The target is an Amphi-Trp domain-containing protein from a SAR202 cluster bacterium.

Target sequence, possibly a single domain: MNTSDSNEKSKVDSEFQKYSLVGSPFKDQLKELDRLIEKTKSGTNIQIETDQENLIAIAPMKAMQGKLKCSISKSETNNWLLKLKIN

Starting nanobody, numbered sequentially along the chain: QVQLQESGGGLVQAGGSLRLSCAAAGRTGSIKAMGWFRQAPGKEREFVGTMLRRNGSTYYADSVKGRFIISRDNAKNTVYLQMNSLKPEDTAVYYCAALRIPAPTGEIYIYWGQGTQVTVSS

Predicted complex (target, then binder):
């Protein structure tokens, strides 16, 4: 078994790993945000799609404690995208 | 563009209570959350808790859950931190923070107050 698509997988892996929380209850989204923040601290760039404006209001403060960079944009499905990476 | 002013710090004995205030001024209309951080001597700044503007929901660090309560006065653009059952480990400079998101897409702004000292003696 060969890793023939390493260029595209490396490009995806080196930019952002994508997660969607759309449709989950807000408190479950909060738990997953905490987990993904810890994963970002380990060196993985993380993109999170959410339908919860309340998550967008919390995430940057939590990212700041972890010394992470955080940015916000709209997704193609008109939800929120939250990008996290190490400073 | 947003100014934050903390007050209410001081010296208190272990087991005691203290209430901090943080008043926001300036471009407050796009503030989405206000909250509290703290920094003890020789340690990194630590998240304490936050309150969302839209519905008043609160979220706390595990180390303070059940002891600290964030409340607000929307008419004064002010949030409070009621600190109960204080321990010497709560000794720190406490900073108010405000998250401002002026547009649905773009830059995130975090504003900080000057800090207020809380000292808990045994």
């Amino acid at each position: 078994m060969n890793t023939s698509d390493s260029n595209e997988k490396s490009k995806v892996d080196s930019e952002f790993q994508k997660y969607s929380l759309v449709g989950s209850p807000f408190k479950d989204q909060l738990k997953e945000l905490d987990r993904l923040i810890e994963k970002t601290k380990s060196g993985t760039n993380i993109q999170i799609e959410t339908d919860q404006e309340n998550l967008i209001a919390i995430a940057p403060m939590k990212a700041m404690q972890g010394k992470l960079k955080c940015s916000i944009s709209k997704s193609e499905t008109n939800n929120w995208l939250l990008k996290l990476k190490i400073n | 563009q947003v100014q934050l002013q903390e007050s209410g710090g001081g010296l208190v004995q272990a087991g005691g209570s203290l209430r901090l205030s943080c008043a926001a001024a300036g471009r407050t209309g796009s503030i989405k959350a206000m909250g509290w951080f703290r920094q003890a001597p020789g340690k990194e700044r630590e998240f304490v808790g936050t309150m969302l503007r839209r519905n008043g929901s609160t979220y706390y660090a595990d180390s303070v859950k059940g002891r600290f309560i964030i409340s607000r006065d929307n008419a004064k653009n002010t949030v409070y931190l009621q600190m109960n059952s204080l321990k010497p480990e709560d000794t720190a400079v406490y900073y108010c923070a405000a998250l401002r998101i002026p547009a649905p897409t773009g830059e995130i702004y975090i504003y900080w107050g000057q800090g207020t000292q809380v000292t808990v003696s045994s």

All structures and effects described here come from computation, not from experiment.

Problem: In the binder, K32 of CDR1 grazes target E53, and I108 of CDR3 packs against target P60, C70, S71 and I72. Could you help me understand how K32→E/I108→N affects recognition of the target?

Solution: Predicted recognition suffers, and no reliable pose emerges. Asparagine puts a polar amide on a largely nonpolar patch, and glutamate brings like charges together near E53. Either could be responsible. The starting design remains the parent, the best design so far and the basis for the next round.

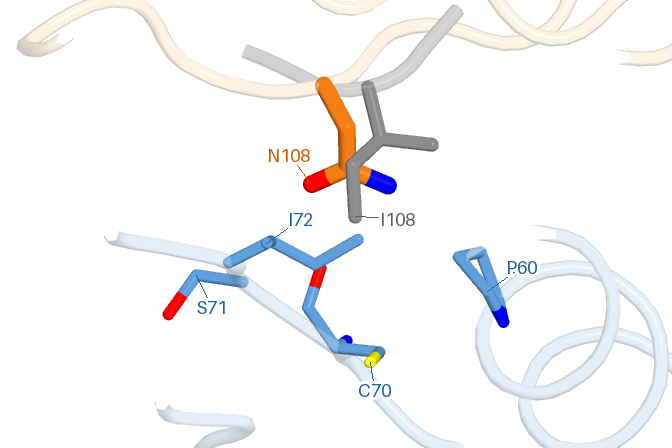
I108→N beside target P60, C70, S71 and I72, with the old side chain gray, the new one orange and the target blue. In every panel, a dashed line is a polar contact in that particular model; the description keeps to bonds found in a majority of the models.

Problem: The binder's L52, in CDR2, brushes target N54 and A57, while L99, in CDR3, rests on target A57 and P60. Quick sanity check on L52→Y/L99→I: gain, loss, or wash?

Solution: A predicted loss, so the parent stays. The variant has no dependable placement. Tyrosine may be too bulky, or isoleucine's branch near the backbone may fit poorly against the target helix.

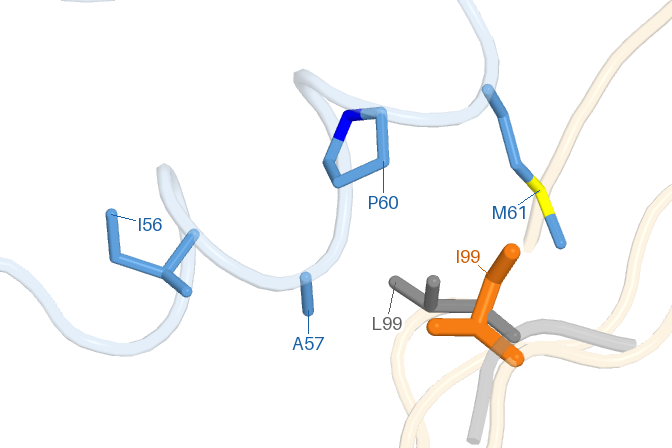
L99→I laid onto the parent's pose, near target I56, A57, P60 and M61.

Problem: R54 in the binder's CDR2 makes only glancing contact with target E53. Does R54→S reduce binding?

Solution: No, predicted binding holds. Serine hydrogen-bonds to E53, which probably just trades one modest polar contact for another. The substitution is not kept.

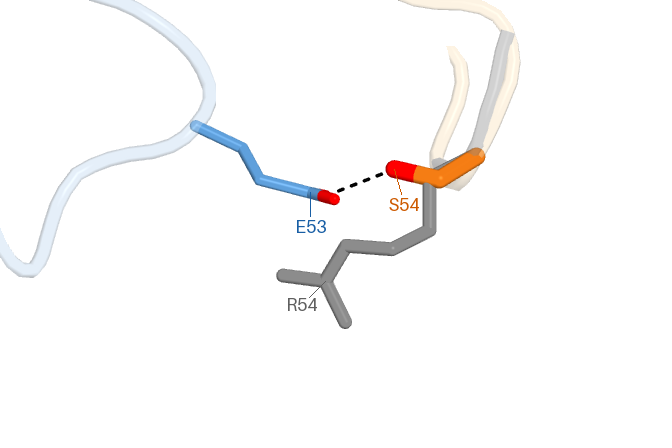
R54→S beside target E53, with the old binder laid onto the new pose.

Problem: The binder's Y59, in CDR2, packs against target I58, and A98, in CDR3, just reaches target M61. Does Y59→D/A98→F make this a better binder?

Solution: No, it is predicted to be a worse one, and the parent stands. No trustworthy pose is found. Aspartate is a poor partner for the nonpolar I58, and phenylalanine may not fit in an alanine's space, but the effects cannot be separated.

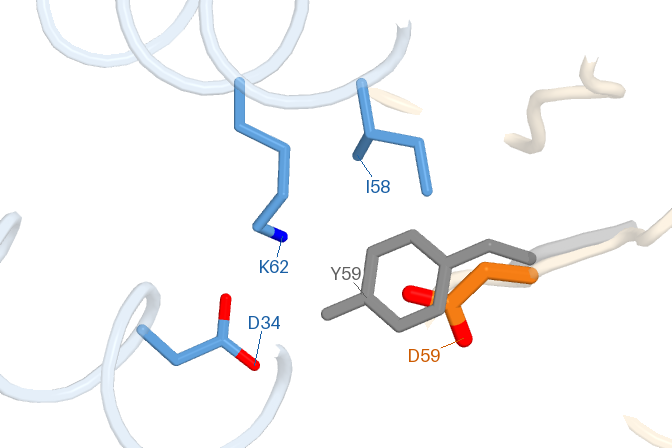
Y59→D laid onto the parent's pose, near target D34, I58 and K62.

Problem: G106 in the binder's CDR3 forms a backbone-to-backbone hydrogen bond with I72, on a target strand. What's the likely effect of G106→Y?

Solution: Likely a large gain in binding, and this becomes the parent. Tyrosine packs against target I72, K74 and W80 in place of the backbone bond. Elsewhere, binder F37 picks up target M64, and binder T105 leaves target S73. The ring probably helps by covering nonpolar surface that glycine cannot reach, including the hydrocarbon stem of the lysine.

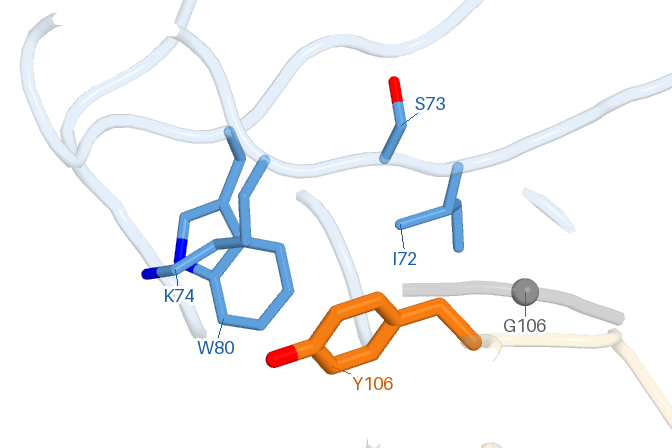
G106→Y with target I72, S73, K74 and W80.

Problem: In the binder's CDR3, L99 lies against target A57 and P60, I101 packs on target I72, and T105 skims that same isoleucine. How does L99→G/I101→V/T105→V affect recognition?

Solution: Predicted recognition suffers badly, and the variant is dropped. It cannot be placed with confidence. Removing the leucine side chain and shortening the isoleucine plausibly hollows out the loop's packing, and glycine may also loosen the loop.

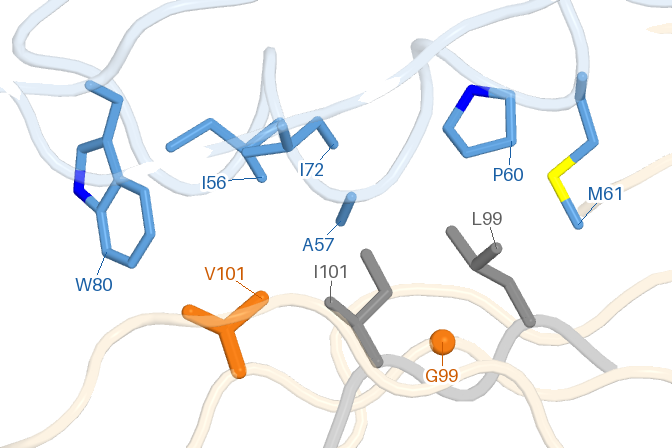
L99→G and I101→V near target I56, A57, P60, M61, I72 and W80.

Problem: The binder's L52 now packs against N54 and A57 on a target helix. Quick check on L52→R: gain, loss, or wash?

Solution: A large predicted loss, leaving the parent unchanged. Arginine forms a salt bridge with target E53 and both packs on and hydrogen-bonds to target N54. However, it gives up A57, and binder Y59 loses target F26. The new polar bonds apparently cannot repay the lost nonpolar fit, perhaps because a charged group must shed water to make them.

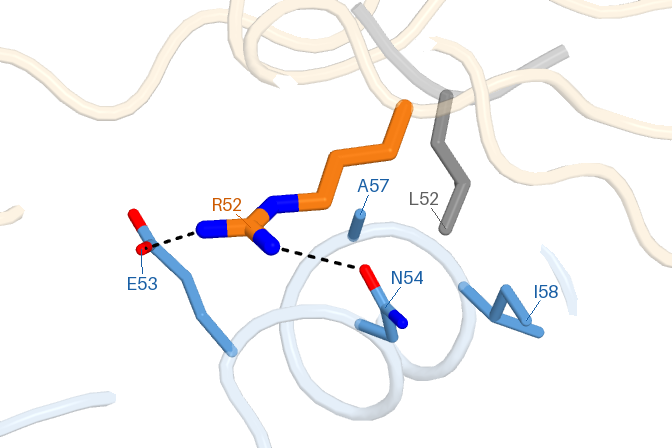
L52→R with target E53, N54, A57 and I58.

Problem: The binder's Y59 covers target F26, L30 and I58, T105 lightly touches target I72, and I108 sits on target P60 and C70 through I72. Does Y59→A/T105→D/I108→D reduce binding?

Solution: Yes, predicted binding falls sharply, and none of these is kept. No credible pose remains. Alanine removes most of one packing side chain while the aspartates bring charge to nonpolar surface, so separate parts of the interface may fail together.

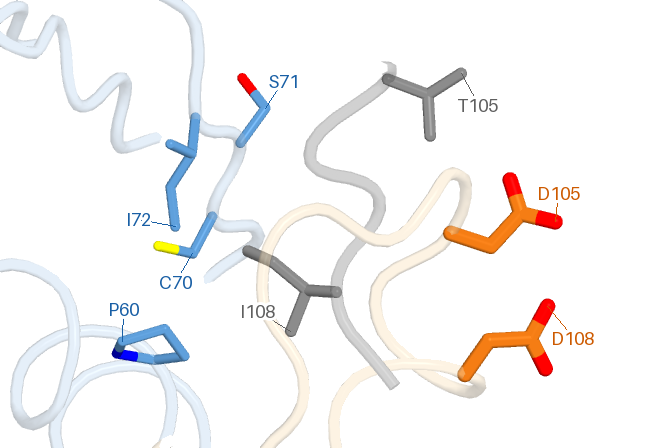
I108→D and T105→D laid onto the parent's pose, near target P60, C70, S71 and I72.

Problem: A33 in the binder's CDR1 grazes target A57 and M61, and Y59 still packs against target F26, L30 and I58. Does A33→S/Y59→V make a better binder?

Solution: Yes, it is predicted to, and both pass into the new parent. Serine packs on target A57 and hydrogen-bonds to its backbone. Valine keeps F26 and L30, while binder F47 takes up I58. Position 59 therefore seems to manage with a smaller nonpolar group, though neither substitution can be credited alone.

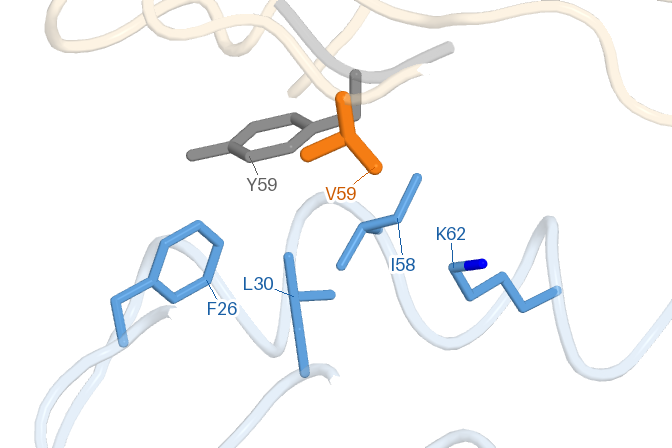
Y59→V with target F26, L30, I58 and K62.

Problem: In the binder's CDR3, P102 has no lasting target contact, and I110 packs against target M64. What's the likely effect of P102→E/I110→F?

Solution: Likely no real change in binding, so the parent is retained. Glutamate makes no stable contact either, while phenylalanine spreads over target P60, M61 and M64. Target I58 swaps binder F47 and T50 for L52 and V59, and binder S33 stops packing on target A57. Gains and losses may simply cancel.

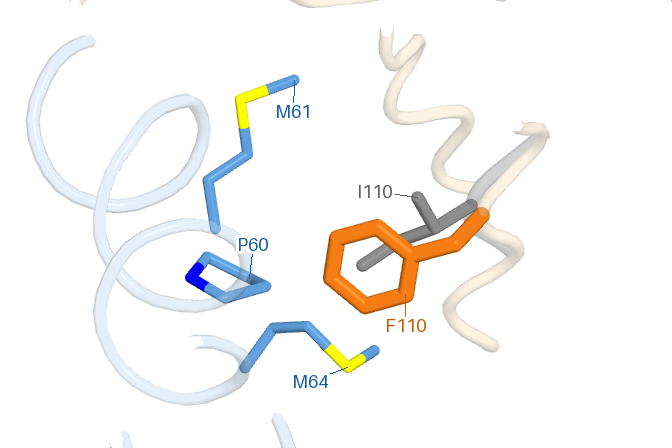
I110→F with target P60, M61 and M64.

Problem: The binder's M34, in CDR1, and R53, in CDR2, have no steady hold on the target, and I110 rests on target M64. Can you tell me what M34→V/R53→M/I110→F does to recognition?

Solution: Predicted recognition looks essentially the same, and the parent stays. Valine just touches target M61, methionine finds no regular partner, and phenylalanine again spans target P60, M61 and M64. Other contacts shuffle: binder R45 gains target M64, for instance, while binder I108 loses target S71. Wider coverage at 110 does not seem to guarantee a gain.

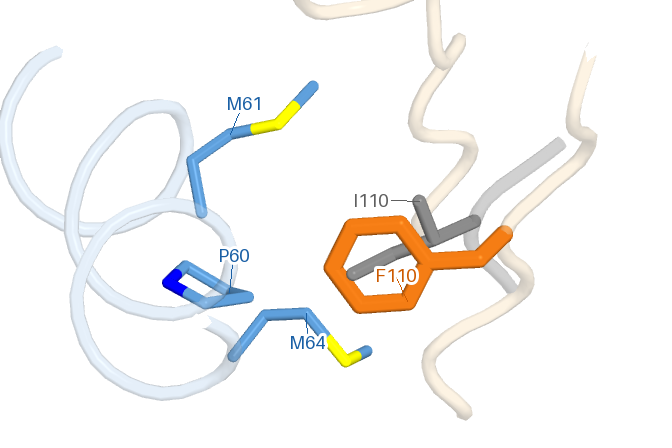
I110→F, in this combination, with target P60, M61 and M64.

Problem: I101 in the binder's CDR3 packs against target I72. Sanity check on I101→D: gain, loss, or wash?

Solution: A large predicted loss, so isoleucine stays. Aspartate keeps no steady contact. Binder K32 and L52 shift their packing from target A57 to E53, binder F37 loses target M64, and binder S57 gains a hydrogen bond to target N54. This lone substitution suggests that nonpolar contact with I72 helps seat the whole binder.

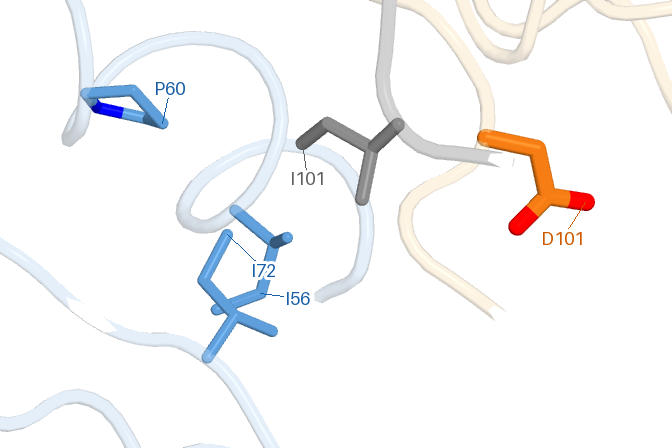
I101→D near target I56, P60 and I72.

Problem: The binder's K32 forms a salt bridge with target E53 and packs on target A57. Binder S33 also packs on A57 and bonds to its backbone, and I108 covers target P60 and C70 through I72. Does K32→N/S33→D/I108→Y reduce binding?

Solution: Yes, predicted binding drops steeply, and the variant is discarded. Its pose is too uncertain to read. Plausible causes are the missing positive charge, an acid placed against the target helix, and a ring too large for the isoleucine's site.

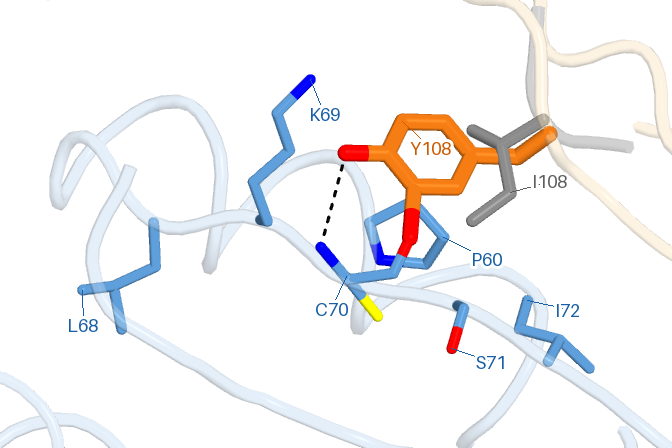
I108→Y near target P60, L68, K69, C70, S71 and I72.

Problem: R53 and S57 in the binder's CDR2 make no consistent target contact, and I110 packs against target M64. Does R53→M/S57→G/I110→F make this a better binder?

Solution: Yes, by prediction it does, and it becomes the parent. Phenylalanine covers target P60, M61 and M64, while the methionine and glycine make no stable contact. Their CDR2 neighbours gain some: binder T50 packs on target M61, binder R54 packs on target E53, and binder N55 hydrogen-bonds to target N54. Since R53→M/I110→F brought no gain alongside M34→V, glycine may be letting the loop settle, but it is never tested alone.

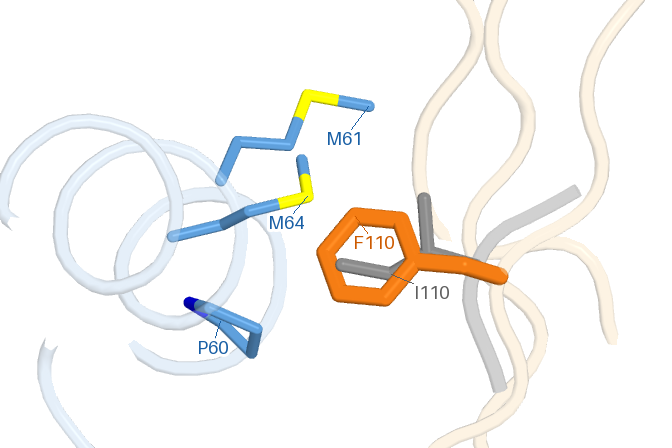
I110→F, in the variant with altered CDR2, beside target P60, M61 and M64.

Problem: The binder's F110 now lies across target P60, M61 and M64. What's the likely effect of F110→M?

Solution: Likely no real change in binding, and phenylalanine is retained. Methionine packs only on M61, which suggests that this position accepts different nonpolar side chains and does not depend on the ring.

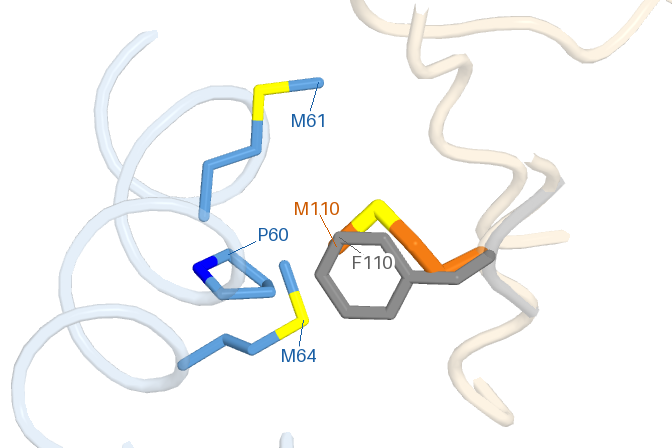
F110→M with target P60, M61 and M64.

Problem: The binder's L52 packs against target F26, N54 and A57, and R54 packs on target E53 and forms a salt bridge with it. Binder I108 still covers target P60 and C70 through I72. How does L52→S/R54→Y/I108→Q affect recognition?

Solution: Predicted recognition suffers, so the parent stands. Serine hydrogen-bonds to target N54 and touches I58 but leaves F26 and A57. Tyrosine lies on target E53, N54 and A57, without the salt bridge. Glutamine keeps target P60 and I72 and bonds to the C70 backbone. Binder L99 also loses target A57. The new hydrogen bonds probably fail to replace the lost nonpolar packing and charge pairing.

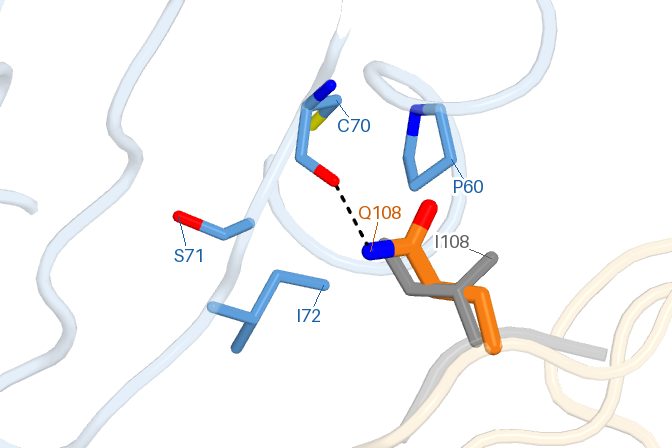
I108→Q with target P60, C70, S71 and I72.

Problem: In the binder's CDR3, L99 packs on target A57 and P60, Y106 on target I72, K74 and W80, and F110 on target P60, M61 and M64. Quick check on L99→F/Y106→S/F110→Y: gain, loss, or wash?

Solution: A large predicted loss, and the parent is kept. F99 adds target M61 and Y110 hydrogen-bonds to the target P60 backbone, but S106 only brushes target C70 and S71. In the framework, binder E44 loses its salt bridge to target K67, and the backbone bond to target Q65 passes from binder F47 to R45. Losing the ring at 106 is a likely contributor, given how much it added alone, though the other substitutions may share the blame.

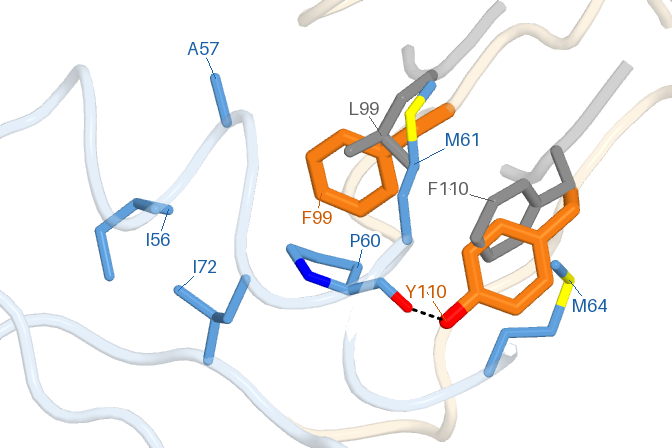
L99→F and F110→Y with target I56, A57, P60, M61, M64 and I72.

The best design overall carries A33→S/R53→M/S57→G/Y59→V/G106→Y/I110→F. It has a confidently modelled interface and is predicted to bind far better than the start.

Final sequence: QVQLQESGGGLVQAGGSLRLSCAAAGRTGSIKSMGWFRQAPGKEREFVGTMLMRNGGTVYADSVKGRFIISRDNAKNTVYLQMNSLKPEDTAVYYCAALRIPAPTYEIYFYWGQGTQVTVSS

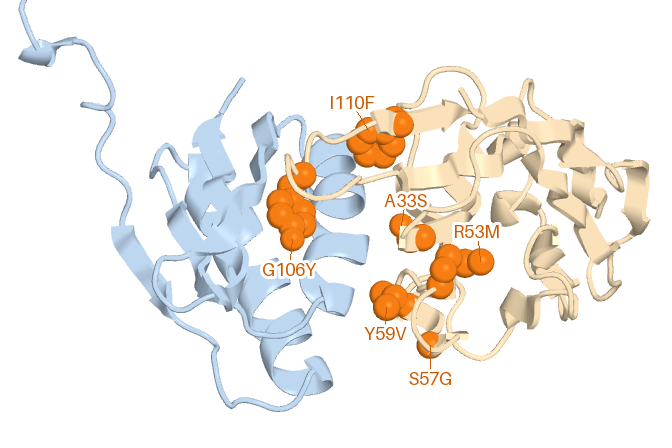
The whole final complex, with the target pale blue, the binder pale orange and side chains that differ from the start as orange spheres.

The predictions favor a binder whose CDR3 lays nonpolar side chains across the target's helix and neighbouring strands. The clearest evidence supports tyrosine at binder position 106, against target I72, K74 and W80, and isoleucine at 101, against I72. Binder L99 and I108 also look worth preserving around target P60, although they were changed only in combinations. Position 110 accepts phenylalanine or methionine, beside the framework's F37 and W112, which pack on target M64.

Elsewhere, the favored binder has leucine at 52 against target F26, N54 and A57, and a nonpolar residue such as valine at 59 against target F26 and L30. Its polar contacts include binder K32 with target E53, binder S33 with the target A57 backbone, and binder E44 with target K67. The predictions argue against charge at binder positions 52 and 101, against stripping side chains from the CDR3 packing surface, and against trading a snug nonpolar fit for extra hydrogen bonds or salt bridges.